# Designing a minibinder for a PilZ domain-containing protein

Our target was a PilZ domain-containing protein from Nitrospirota, or possibly one domain of it. The site was a patch of strands and neighbouring loops, and the binder was a 91-residue miniprotein that met it with two helices.

Target sequence: MEKRHAKRIKSDLQCELVSRSLRYTGSIENIGEDGLSMTIPPTKTRVNIPVGMTFIVKFKGRSGDTHELQCRIVRPHKILPGKPVSDVGMEIIKRPPEYLEFLKTLKK

Starting binder: NESKEEEIEEIIEEFEEELRELTKLLIDYLASAYDRYKEIIEKGKSGELSDEETEEELEELVNMVPKNMISFPGDFIELFADFFLKMKAAQ

Computed backbone of the complex, before any changes:
């Protein structure tokens, strides 16, 4: 049974993962105060993103506000059975002050 | 003839694209590891981490970098091998 440090909220938020020289698009599948998971569609080339790599995760909230989170890969990406996408788990290491308010909008 | 040249060009382009991406992953991972090292050192200097906590976090980083990089040599080898096989088949 999988246990998380904090509660996660199921979502379907389109996002970008941005590093110094790499940019991927993806979908945030769940998001919480300390972490998130997402799927990344397969690129033309095979992608192996190592644990410990950091990205800025950029996405828009429902009101159109842009959010940027500094995140670190903590769970290796995994091909989902029967799907052409990979699953990635990340911890959030820096977040803007308004992020917690954004999470409240998702809860209720 | 022309179809063969187009196939060869596509194989080369695909190889260069994959090589570029794999190289970028390696470089960006090393940069991420270095940034983590700097973060740990700065937290130790500021007192956010004790000397013992700083040593523990540095030890974890030193142990994890080789483990997280273990696939890269094989990934490069596989990429070049795939390219050579495709080129041989196309000629």

Let's walk across the site. One target loop ran from S19 to L22, leading toward Y24. Another stretch, from T43 to V51, offered the charged K44, the polar N48 and the hydrophobic V47, I49 and P50. The strands supplied M53, T54, F55 and R72. The binder's first helix covered most of this surface, while its second reached target P50 and V51.

Every structure and outcome here was computed, and none was measured. Each variant was built from, and compared with, the best design at that point, which we'll call the parent.

## 1. E14→D

With E14→D, in the first helix, predicted binding was essentially unchanged. The glutamate had only grazed target K44, whereas the shorter aspartate formed a salt bridge with it. Binder E17 already paired with that lysine, so a second acid may have had little to add. The starting design remained the parent.

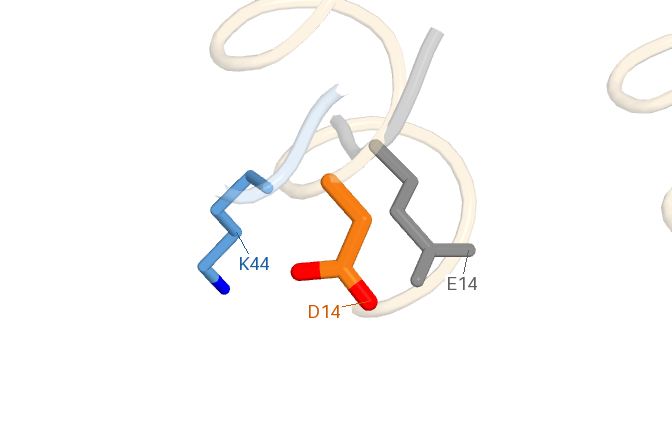
E14→D beside target K44, with the old side chain in gray, the new one in orange and the target residue in blue. Each close-up shows one of several predicted models, with close polar atoms joined by dashes; the text goes by what most predictions agree on, which may be fewer bonds.

## 2. L25→W/P66→K/D75→Q

The combination L25→W/P66→K/D75→Q outperformed the parent in silico, and all three substitutions were carried forward. On the first helix, L25 had rested against target L22 and M53. Tryptophan kept those partners, extended to Y24, T43, V47, I49, P50 and F55, and hydrogen-bonded to Y24. An indole suits such a patch, offering a broad hydrophobic face and a polar NH.

On the second helix, D75 had hardly reached target N48, but glutamine hydrogen-bonded to its backbone. Position 66 made no lasting target contact in either form. The tryptophan was the tempting explanation, although no variant tested it alone.

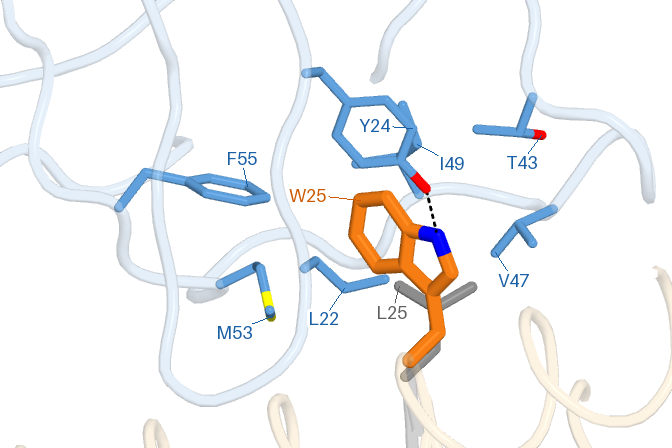
L25→W among target L22, Y24, T43, V47, I49, M53 and F55.

## 3. E21→R/Y29→H/R36→A

Computed binding went down sharply with E21→R/Y29→H/R36→A, all in the first helix, and the variant was dropped. In the parent, E21 had hydrogen-bonded to target Y24 and the backbone of K44 and T45. Binder Y29 had leaned on target P50 and M53, and binder R36 had sat near the like charge of target R72.

The variant could not be placed reliably, so we had no new contacts to read. Reversing the charge at position 21 was one plausible cause, but the three effects could not be separated.

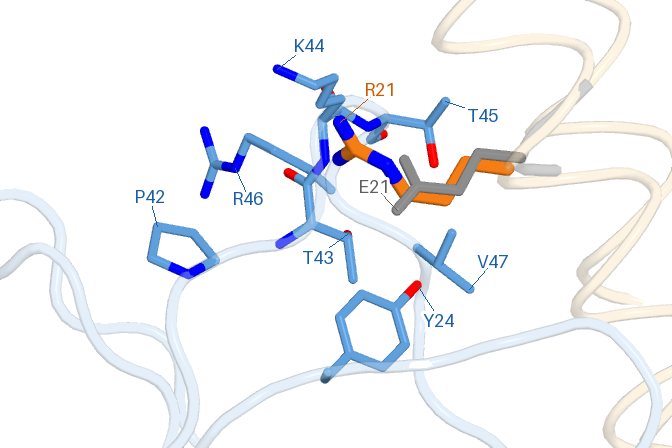
E21→R laid onto the parent's pose, near target Y24 and P42 through V47.

## 4. E17→L

Predicted affinity decreased with E17→L, and the parent stayed. This first-helix glutamate had formed a salt bridge with target K44, while leucine found no stable partner. Binder E21 also lost its hydrogen bond to the K44 backbone, suggesting that the charge pair helped hold this loop against the helix.

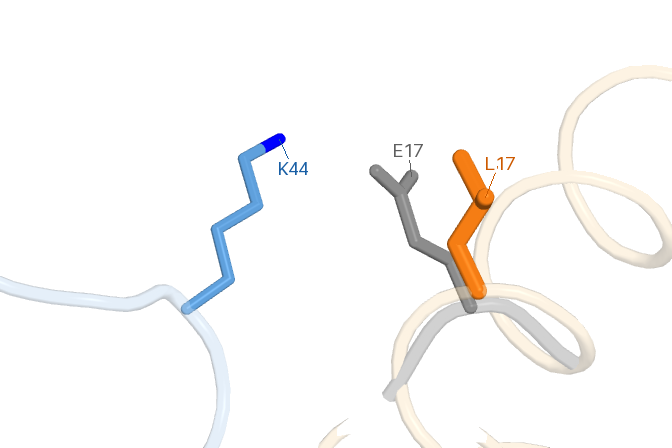
E17→L beside target K44.

## 5. M64→Q

M64→Q, in the second helix, was predicted to stabilize the complex, and this variant became the parent. Both side chains lay against target V51, so the local contact did not explain the gain. Farther along the helix, binder S71 acquired a hydrogen bond to target N48, which may reflect a small shift in how the helix sat.

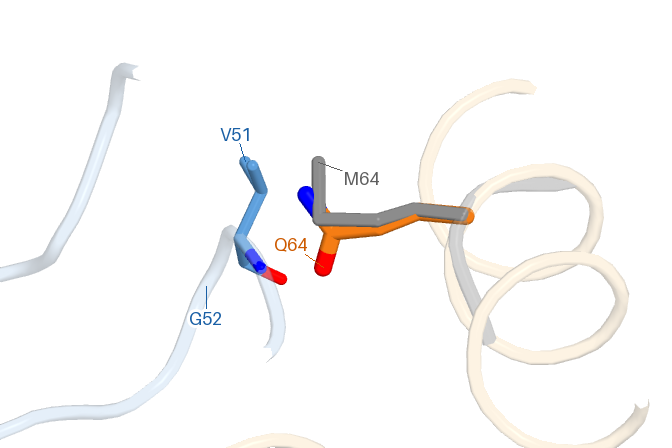
M64→Q beside target V51 and G52.

## 6. E18→R

E18→R left computed binding about where it was and was not kept. From the first helix, arginine rested on target K44 and T45 just as glutamate had. Notice that the charge was reversed beside a lysine at no clear cost. This position probably contributed through the packing of a long, flexible side chain.

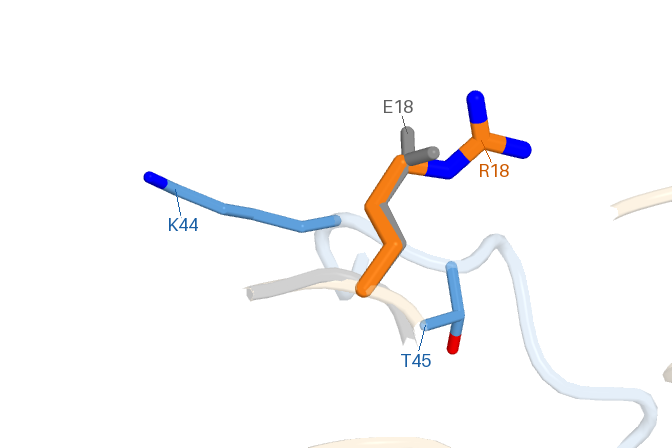
E18→R beside target K44 and T45.

## 7. Q75→E

Predicted binding was greatly reduced by Q75→E, so glutamine stayed. Its amide had lain against target N48 and hydrogen-bonded to that residue's backbone. Glutamate only brushed target R46 and N48, and the bond from binder S71 to N48 disappeared as well. These side chains have nearly the same shape, but a carboxylate cannot donate a hydrogen bond, and that was a likely reason for the loss.

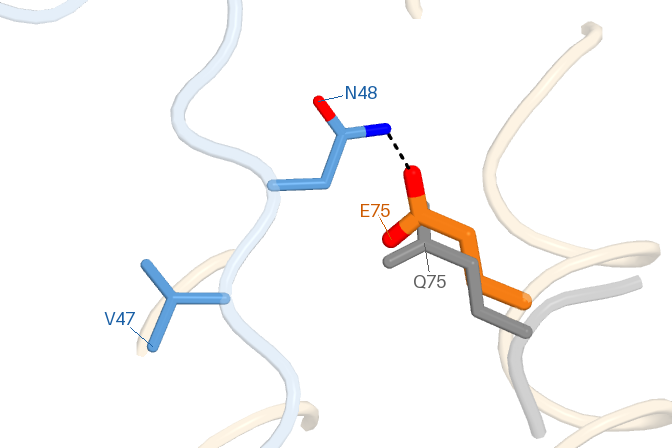
Q75→E beside target V47 and N48.

## 8. E18→F

E18→F underperformed the parent in silico by a wide margin and was discarded. Glutamate had touched target K44 and T45, whereas phenylalanine kept only T45. Binder E21 lost its bonds to the backbone of both, and binder D28 lost its bond to the backbone of target L22. Since arginine had been tolerated here, the rigid ring seemed a likelier culprit than the missing negative charge.

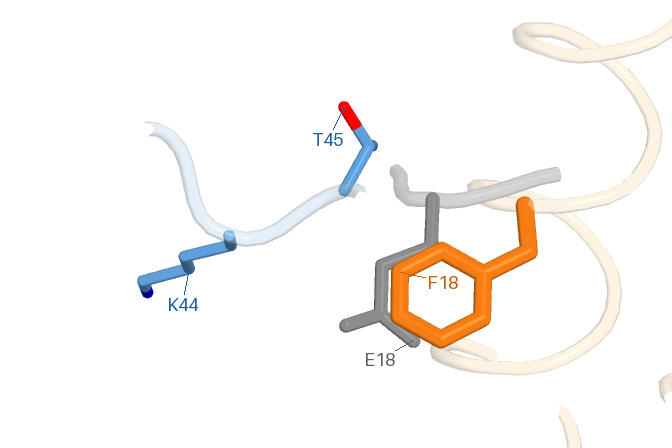
E18→F beside target K44 and T45.

## 9. E18→S/K24→Q/Y29→W

The first-helix set E18→S/K24→Q/Y29→W was predicted to destabilize the complex severely, and none of it was retained. Serine gave up the glutamate's packing against target K44 and T45, barely reaching the lysine. Position 24 still lay against target S21 and L22, while W29 kept target P50 and M53 but lost G52. Hydrogen bonds from binder E21 to the target T45 backbone and from binder S71 to target N48 also vanished. Several losses may have added up, and no single substitution could be blamed.

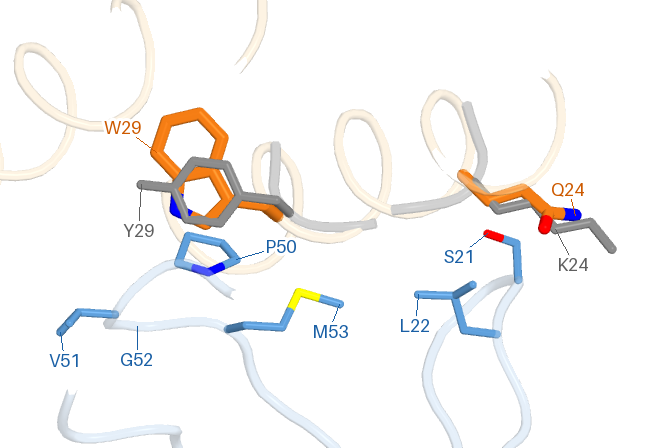
Y29→W and K24→Q with target S21, L22 and P50 through M53.

## 10. E21→W/D28→W/S32→M

Predicted affinity decreased steeply with E21→W/D28→W/S32→M, leaving the parent in place. Consider what these first-helix residues had been doing. E21 had bonded to target Y24 and the K44 and T45 backbone, D28 to target S19, S21 and the L22 backbone, and S32 to target T54.

No trustworthy arrangement of the complex emerged for the variant. Bulky, largely hydrophobic side chains presumably could not replace those hydrogen bonds, though each one's share of the damage was unknown.

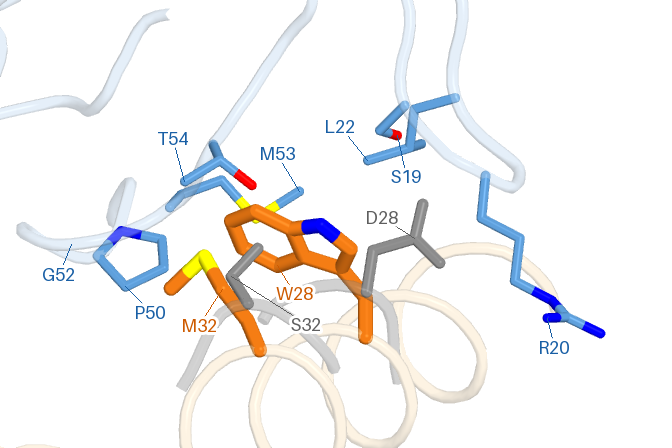
D28→W and S32→M laid onto the parent's pose, near target S19, R20, L22, P50, G52, M53 and T54.

## 11. Q75→V

With Q75→V, computed binding went down a long way, and the variant was set aside. Valine settled against target R46 and V47, giving up the glutamine's hydrogen bond to the N48 backbone. The first helix felt it too: binder E18 left target K44 and T45 for a salt bridge with R46, and binder E21 lost its bond to target Y24. Together with the glutamate result, this pointed to the amide as the useful feature at position 75.

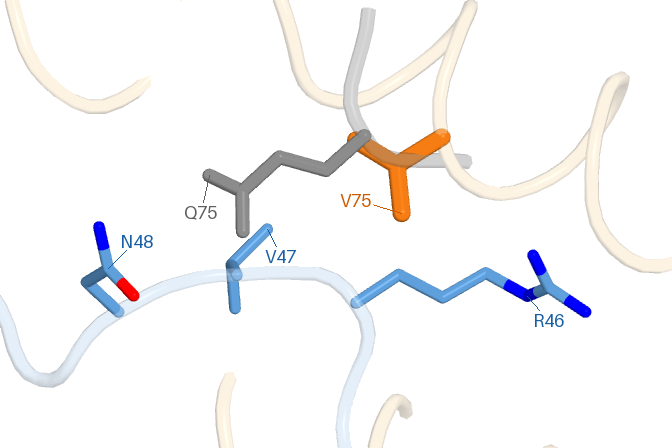
Q75→V beside target R46, V47 and N48.

## 12. Q64→L

Predicted binding held roughly steady with Q64→L, so the parent kept its glutamine. Leucine touched target V51, as glutamine and methionine had. Because a nonpolar residue did about as well as the amide, polarity alone was unlikely to explain the earlier gain over methionine.

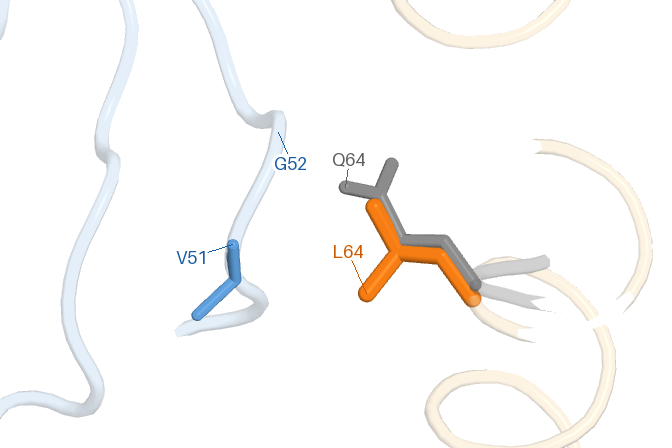
Q64→L beside target V51 and G52.

## 13. E17→Q/E18→A/E21→F

E17→Q/E18→A/E21→F underperformed in silico and was not carried forward. Q17 lost the salt bridge to target K44, and A18 retained only target T45. F21 lay against target Y24, T45 and V47 without the glutamate's hydrogen bonds. A salt bridge appeared between binder E78 and target R46, but the new contacts apparently did not make up for removing the first helix's acidic cluster.

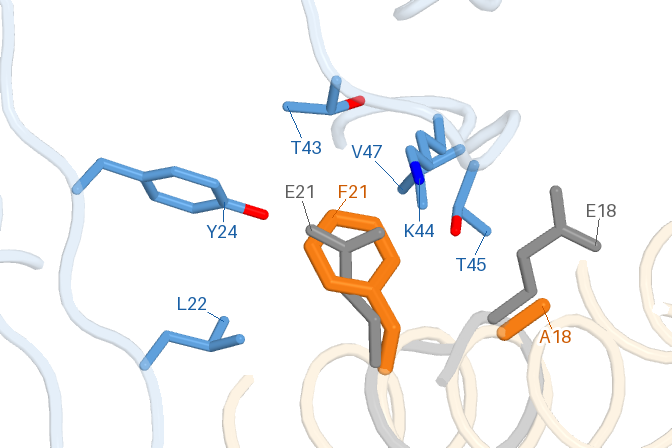
E21→F and E18→A with target L22, Y24, T43, K44, T45 and V47.

## 14. E21→V

On its own, E21→V reduced predicted binding, and the glutamate stayed. Valine touched only target T45 and could not supply the hydrogen bonds to Y24 or the loop backbone. Binder E17 also lost its salt bridge with target K44, and binder E18 lost its packing on the loop. We can infer that E21 helped position that loop for its neighbours.

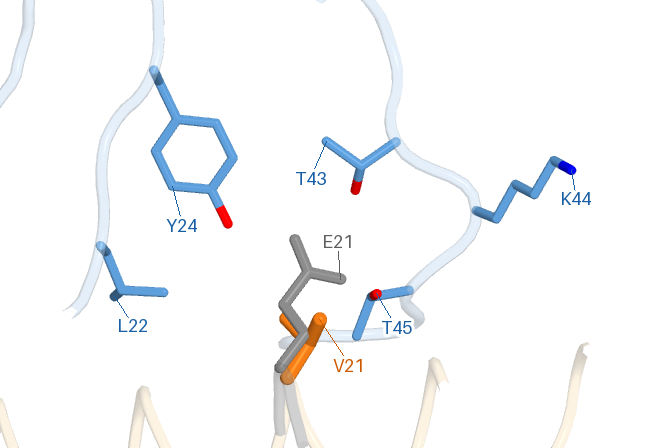
E21→V with target L22, Y24, T43, K44 and T45.

## 15. E17→K

E17→K was predicted to destabilize the complex and was also left behind. Where glutamate had paired with target K44, lysine made no persistent contact, and binder E21 lost its bonds to the target K44 and T45 backbone. Repulsion may have contributed, but neutral leucine had also fared worse here, so the missing salt bridge was the simpler explanation.

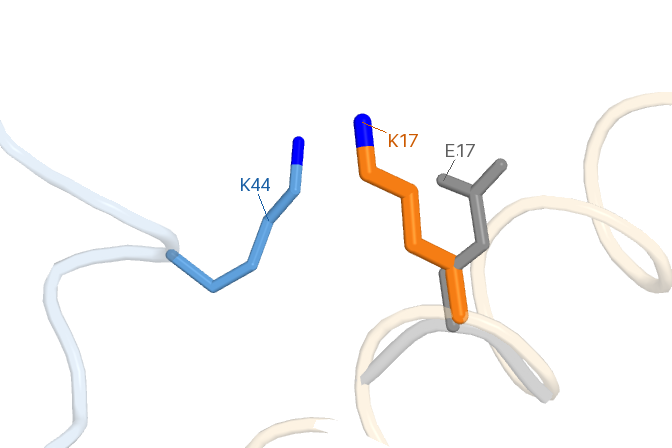
E17→K beside target K44.

## 16. K24→L/A31→Y/R36→H

Predicted affinity increased with K24→L/A31→Y/R36→H, and all three first-helix substitutions were kept. Leucine lay against target S21 and L22, as lysine had. Alanine had made no steady contact, whereas Y31 reached target R20. R36 had faced the like charge of target R72, and histidine packed against that arginine instead.

Aromatic rings often sit well against arginine, so added packing and eased repulsion may both have helped, despite binder S32 losing a hydrogen bond to the target T54 side chain. The credit belonged to the set as a whole.

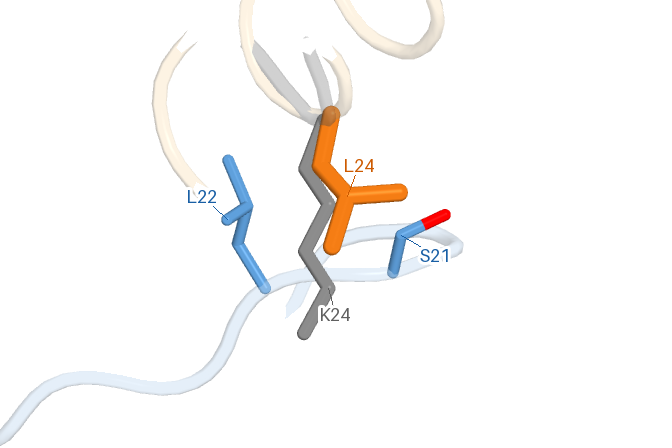
K24→L beside target S21 and L22.

## The final design and what the target favored

That last variant was the best overall. It carried K24→L/L25→W/A31→Y/R36→H/M64→Q/P66→K/D75→Q, its interface was modelled with confidence, and its predicted binding was greatly improved over the start.

Final binder: NESKEEEIEEIIEEFEEELRELTLWLIDYLYSAYDHYKEIIEKGKSGELSDEETEEELEELVNQVKKNMISFPGQFIELFADFFLKMKAAQ

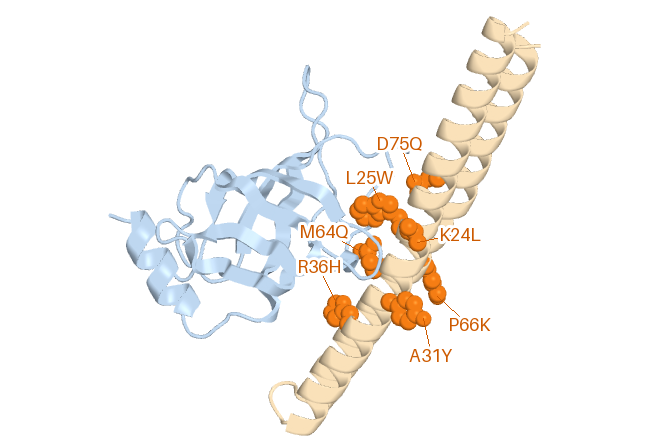
The whole final complex, with the target in pale blue, the binder in pale orange and the side chains that differ from the start as orange spheres.

So what did this target want? The predictions favored a hydrophobic centre, with binder W25 spread across the patch around target Y24, I49 and M53, and binder Y29 against target P50 and M53. Beside it they favored acids at binder positions 17 and 21, the first pairing with target K44 and the second bonding to target Y24 and the loop backbone. Position 18 accepted a long, flexible side chain of either charge.

The best design also kept the small polar D28 and S32 for hydrogen bonding, and set Y31 and H36 against target R20 and R72. These positions, like 24, 25 and 29, were only ever changed in combination, so their individual value remained uncertain. On the second helix, the predictions strongly favored glutamine at 75 for the target N48 backbone, and either glutamine or leucine at 64 against target V51.

They argued against removing the acids at 17 or 21, placing a rigid ring at 18, replacing the amide at 75 with an acid or a small hydrophobe, and filling 21, 28 and 32 together with bulky residues. Overall, they favored added packing where it left the polar contacts with the target's loops intact.